Client: Which surface of the target, toxin ParE1/3/4 from Methylobacteriaceae, does my antibody Fv cover?

The target sequence: MTIRTTRRANLDLIEIYMSGAVKFGNAHAEHYYAGLKTLLALLEERPQMARLRDEFVRPVRLYPYRAHVVAYIEQADGILIVRVLHGRQNWARHLT

The starting Fv: VH: EVQLLQSGAELVRPGALVKLSCKASGFTSGVTLIHWVKQRPEQGLEWFGWIALEYGITIYDPKFQGKASITADTSSNTAYLQLSSLTSEDTAVYYCAGYNLKSSRYYYWGQGTSVTVSS VL: DVLMTQTPLSLPVSLGDQASISCRSSQSLLNSNGTNFLEWYLQKPGQSPKLLIYKASNRASGVPDRFSGSGSGTDFTLKISRVEAEDLGVYYCFQGSPLPFTFGGGTKLEIK

Consultant: It covers a helix and the loop that follows it, along with nearby strand and loop residues. VH lies mainly along the helix, and VL mainly over the loops. Numbering is sequential along each chain. Every structure and outcome here is a prediction, with no binding measurements behind it.

Client: What happens with VH tyrosine 55 to serine?

Consultant: Predicted affinity is about the same, so the starting design remains the running best. In CDR-H2, the tyrosine rests against the target's His31, Ala34, Gly35 and Thr38, and its backbone hydrogen-bonds to Arg66. Serine keeps only the Thr38 contact, and VL loses touch with Met1 and Glu45 of the target. The ring seems dispensable despite its reach.

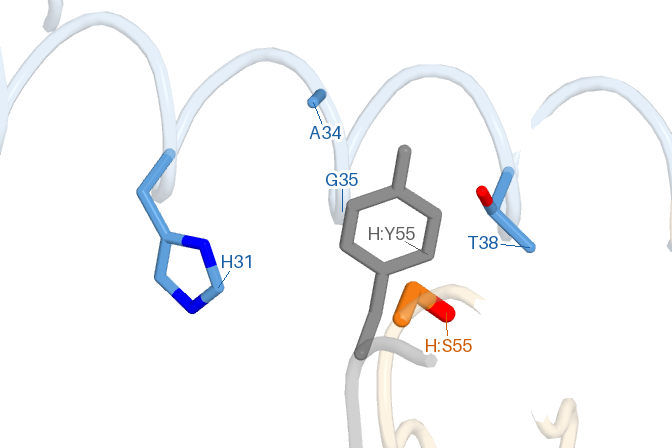
VH tyrosine 55 to serine beside target His31, Ala34, Gly35 and Thr38, with the old side chain gray, the new one orange and target residues blue. In every panel, a dashed line is a polar contact in that particular model; the text follows the consensus of the predictions, so the two can differ.

Client: And VH leucine 33 to alanine?

Consultant: That variant ranks worse. This CDR-H1 leucine meets the target's Leu42, a natural hydrophobic pairing. With alanine, the complex has no reliable predicted arrangement, but a methyl group is plausibly too short to cover Leu42.

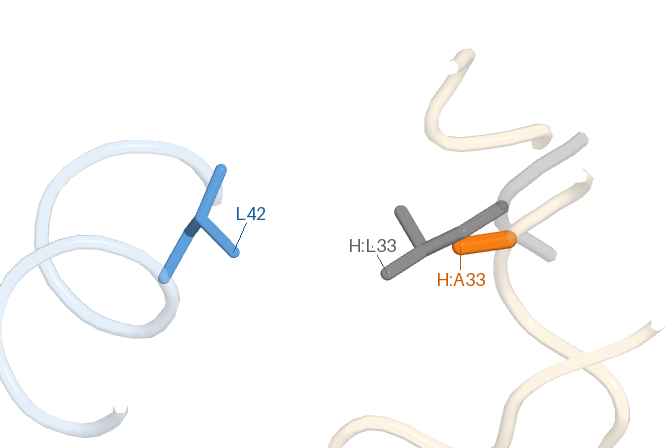
VH leucine 33 to alanine, with target Leu42.

Client: What about VL glycine 96 to tryptophan?

Consultant: Computed binding goes down sharply. The glycine, in CDR-L3, hydrogen-bonds through its backbone to the target's Arg46. The variant cannot be placed with confidence; I infer that so close an approach leaves little room for an indole ring.

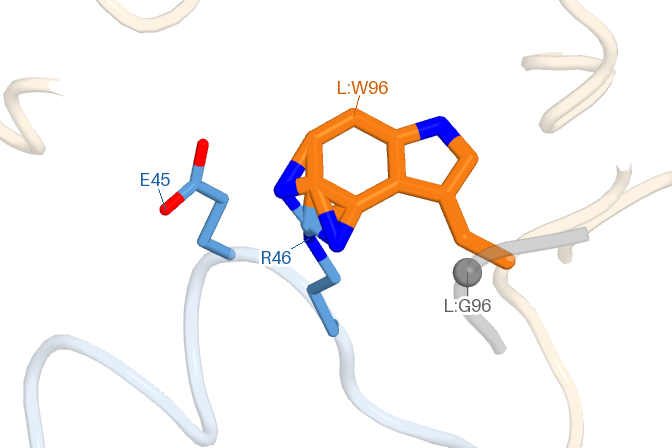
VL glycine 96 to tryptophan, with target Glu45 and Arg46.

Client: How does VL phenylalanine 101 to tyrosine fare?

Consultant: Predicted binding is far weaker. This CDR-L3 ring lies against the target's Met49, and with tyrosine the binding geometry is uncertain. The only addition is a hydroxyl, which may crowd the site or be buried without a hydrogen-bond partner.

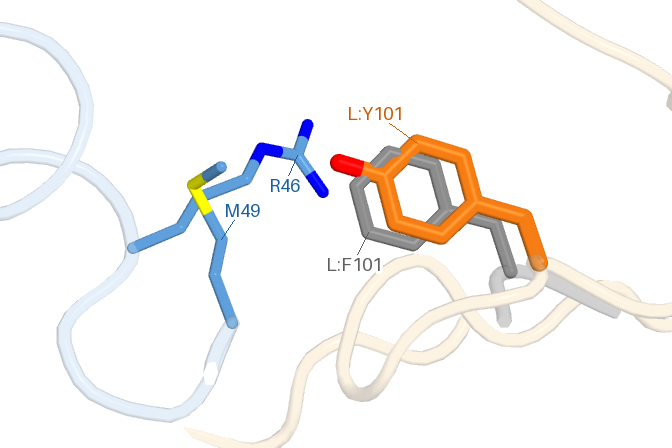
VL phenylalanine 101 to tyrosine, with target Arg46 and Met49.

Client: What does VH isoleucine 57 to valine do?

Consultant: It is predicted to boost binding, and the variant becomes the running best. The CDR-H2 isoleucine touches the target's Gly35, Thr38, Leu39 and Tyr65. Valine, one carbon smaller, keeps just Gly35 and Thr38, while VL Leu99 gains a contact with target Tyr63. Perhaps the smaller side chain lets the whole Fv settle more comfortably.

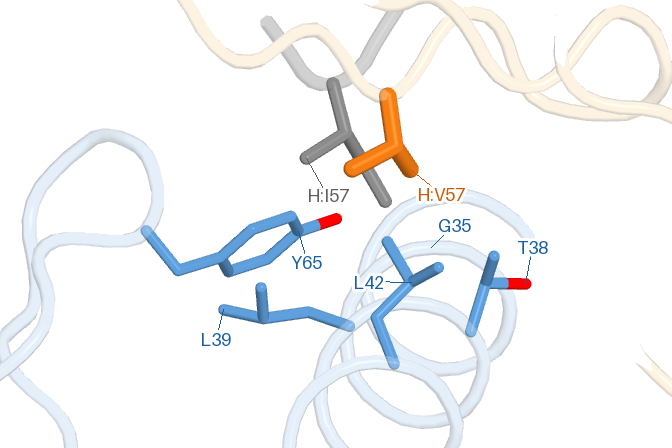
VH isoleucine 57 to valine, with target Gly35, Thr38, Leu39, Leu42 and Tyr65.

Client: From there, what about VL phenylalanine 37 to histidine?

Consultant: Predicted affinity is lower. The CDR-L1 phenylalanine sits against the target's Arg46. Histidine touches both Glu45 and Arg46, hydrogen-bonding to the backbone of the former and to the arginine. Those bonds may not repay the cost of stripping water from a polar ring, and phenylalanine generally makes a better surface for arginine to lie on.

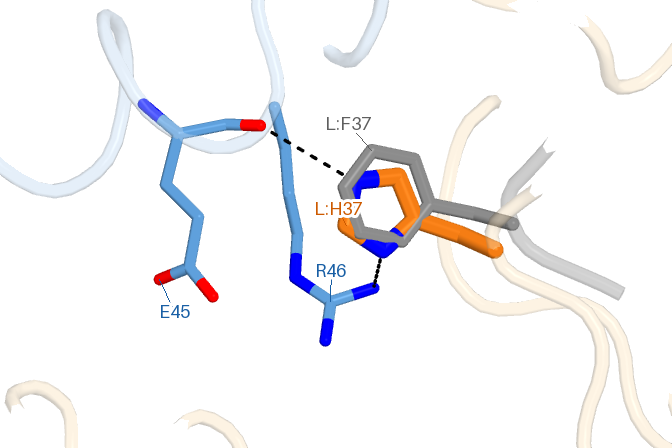
VL phenylalanine 37 to histidine, with target Glu45 and Arg46.

Client: And VL serine 97 to tryptophan?

Consultant: It ranks far worse. This CDR-L3 serine hydrogen-bonds to the backbone of the target's Met49. No dependable model of the complex emerges with tryptophan, whose bulk could push the two loops apart.

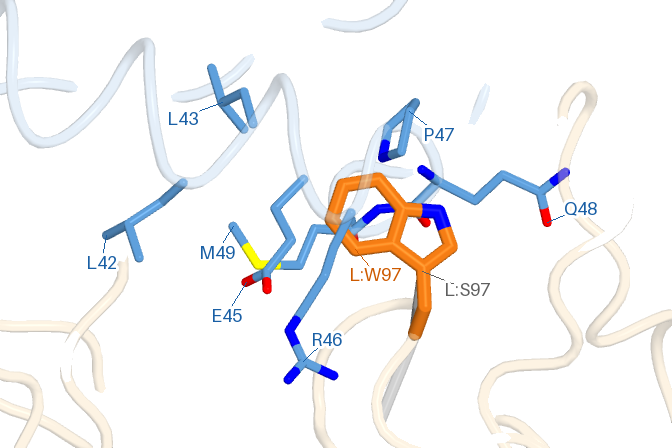
VL serine 97 to tryptophan, laid onto the earlier design's pose, with target Leu42, Leu43 and Glu45 through Met49.

Client: What is the effect of VL asparagine 33 to serine?

Consultant: Computed binding goes down. The asparagine, in CDR-L1, contacts the target's Met1, whereas serine only grazes Met1 and Ala76. It may be too short to engage this edge of the site.

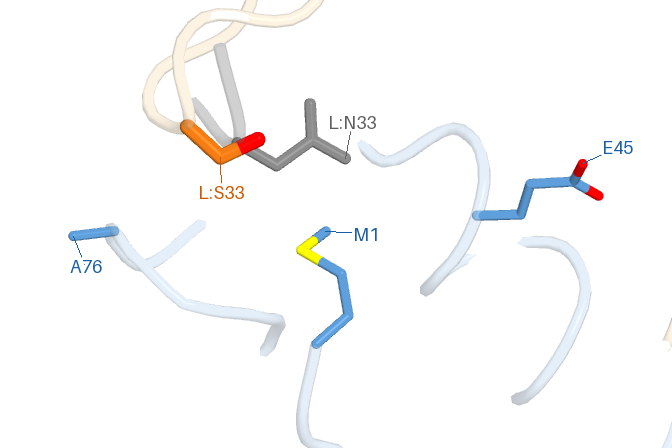
VL asparagine 33 to serine, with target Met1, Glu45 and Ala76.

Client: What about VL serine 97 to arginine?

Consultant: The mutation is predicted to diminish binding greatly. As with tryptophan, no trustworthy placement takes over from the one where serine bonds to the target's Met49 backbone. Two chemically different large residues give the same outcome, which points to a shortage of space.

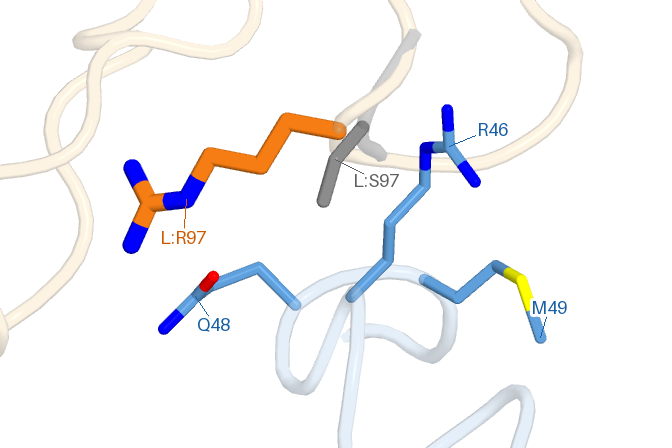
VL serine 97 to arginine, with target Arg46, Gln48 and Met49.

Client: And VL asparagine 31 to aspartate?

Consultant: Predicted binding is stronger, so this variant is now the running best, with VH Val57 carried along. Both side chains rest on the target's Gln48 from CDR-L1, so the contacts don't explain the gain. The new negative charge might suit nearby target Arg46, though no salt bridge appears.

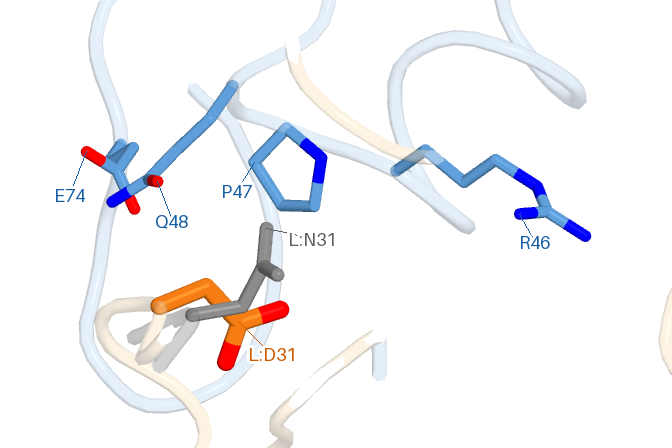
VL asparagine 31 to aspartate, with target Arg46, Pro47, Gln48 and Glu74.

Client: How about VL asparagine 33 to arginine?

Consultant: Computed binding holds roughly level, and asparagine stays. Arginine trades the target's Met1 for a salt bridge with Glu44, hydrogen bonds to the Glu44 and Glu45 backbones, and contact with Pro47. Unlike serine, it reaches new partners. However, VL Asp31 now lies close to the like-charged target Glu74, which may offset them.

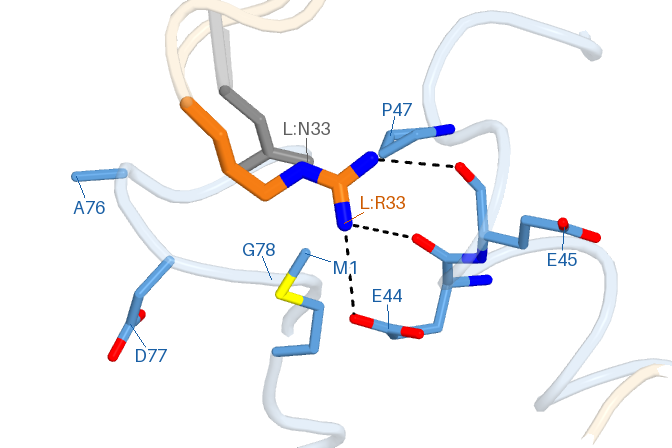
VL asparagine 33 to arginine, with target Met1, Glu44, Glu45, Pro47, Ala76, Asp77 and Gly78.

Client: What comes of VH valine 31 to asparagine?

Consultant: The variant ranks about the same and is not kept. Valine, in CDR-H1, leans on the target's Thr38, while asparagine scarcely reaches it. That small nonpolar contact apparently contributes little.

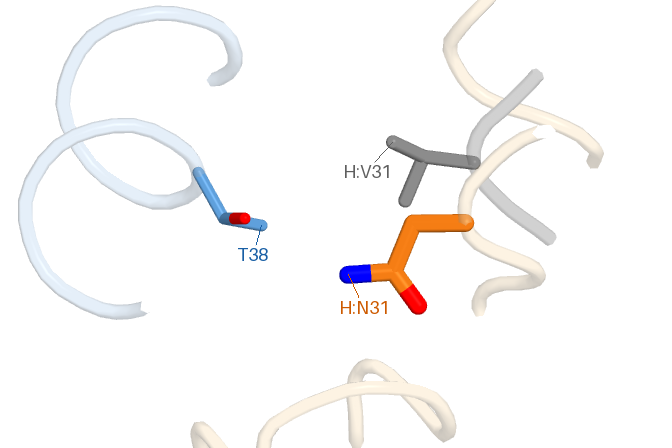
VH valine 31 to asparagine, with target Thr38.

Client: And VH tyrosine 55 to isoleucine?

Consultant: Predicted affinity is lower. In the running best, tyrosine covers the target's Ala34, Gly35 and Thr38. Isoleucine keeps the latter two and adds a backbone hydrogen bond to Arg66. Serine is tolerated here, albeit in the starting design, so losing the ring is an unlikely explanation by itself. A branched side chain may fit this spot awkwardly.

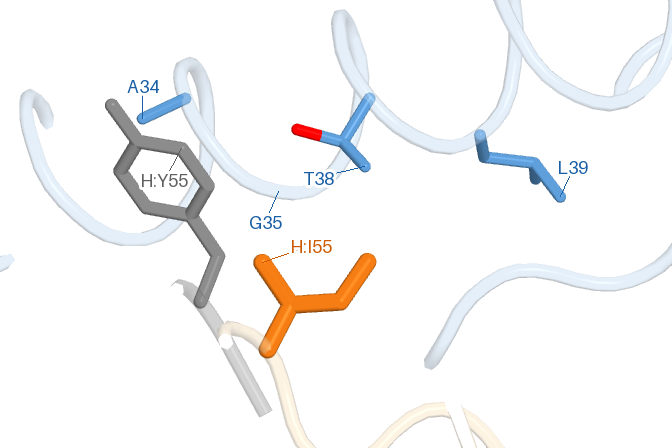
VH tyrosine 55 to isoleucine, with target Ala34, Gly35, Thr38 and Leu39.

Client: What happens with VL proline 98 to isoleucine?

Consultant: Computed binding goes up, making this the running best. The CDR-L3 proline only brushes the target's Gln48 and Met49, whereas isoleucine settles against Gln48. Elsewhere, VH Trp50 gains contact with target Arg46, VL Asp31 reaches Pro47, and VL Asn33 bonds to the Glu44 backbone, although VH Tyr107 loses its hydrogen bond to Arg46. Better packing and release from proline's backbone constraint could both contribute.

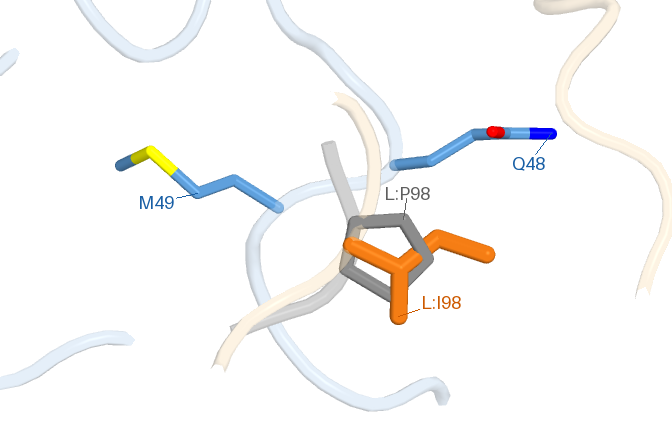
VL proline 98 to isoleucine, with target Gln48 and Met49.

Client: And VH lysine 102 to tyrosine?

Consultant: Predicted binding is essentially unchanged, so lysine stays. It has no consistent target contact from its place in CDR-H3. Tyrosine reaches the target's Ala41, but that patch is probably too small to matter.

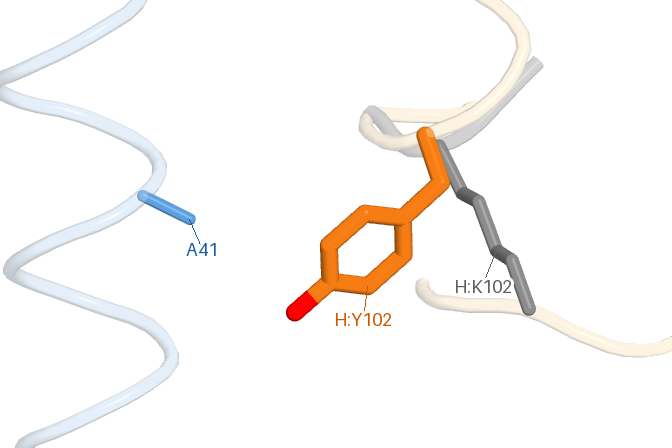
VH lysine 102 to tyrosine, with target Ala41.

Client: Which design is best overall?

Consultant: The one combining VH isoleucine 57 to valine, VL asparagine 31 to aspartate and VL proline 98 to isoleucine. It ranks far better than the start, and its interface is predicted with confidence.

Its sequence: VH: EVQLLQSGAELVRPGALVKLSCKASGFTSGVTLIHWVKQRPEQGLEWFGWIALEYGVTIYDPKFQGKASITADTSSNTAYLQLSSLTSEDTAVYYCAGYNLKSSRYYYWGQGTSVTVSS VL: DVLMTQTPLSLPVSLGDQASISCRSSQSLLDSNGTNFLEWYLQKPGQSPKLLIYKASNRASGVPDRFSGSGSGTDFTLKISRVEAEDLGVYYCFQGSILPFTFGGGTKLEIK

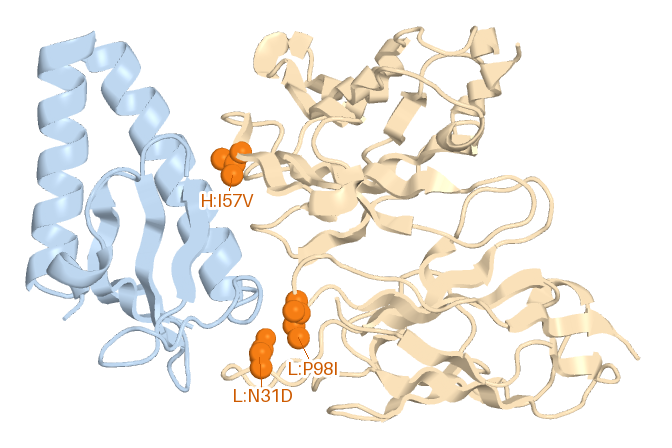
The whole final complex, with the target pale blue, the binder pale orange and side chains that differ from the start as orange spheres.

Client: So what does this target want from a binder?

Consultant: The predictions favor nonpolar cover for the target's Leu42 and Met49, and a close fit along its Arg46 to Met49 loop. In VH, that means leucine at 33 and a compact valine at 57. In VL, it means phenylalanines at 37 and 101, with small Gly96 and Ser97 allowing hydrogen bonds at close range. Aspartate at VL 31 and isoleucine at VL 98 are preferred beside target Gln48. VL Ser32 also bonds to target Glu74, and VH Tyr99 to Glu45, though their importance is untested.

VH 31 and 102 appear more forgiving, and VL 33 accepts asparagine or arginine. The predictions argue against bulk at VL 96 or 97, more polar rings at VL 37 or 101, shortening residue 33 of either chain, and isoleucine at VH 55. Extra contacts alone are a poor guide to stronger predicted binding.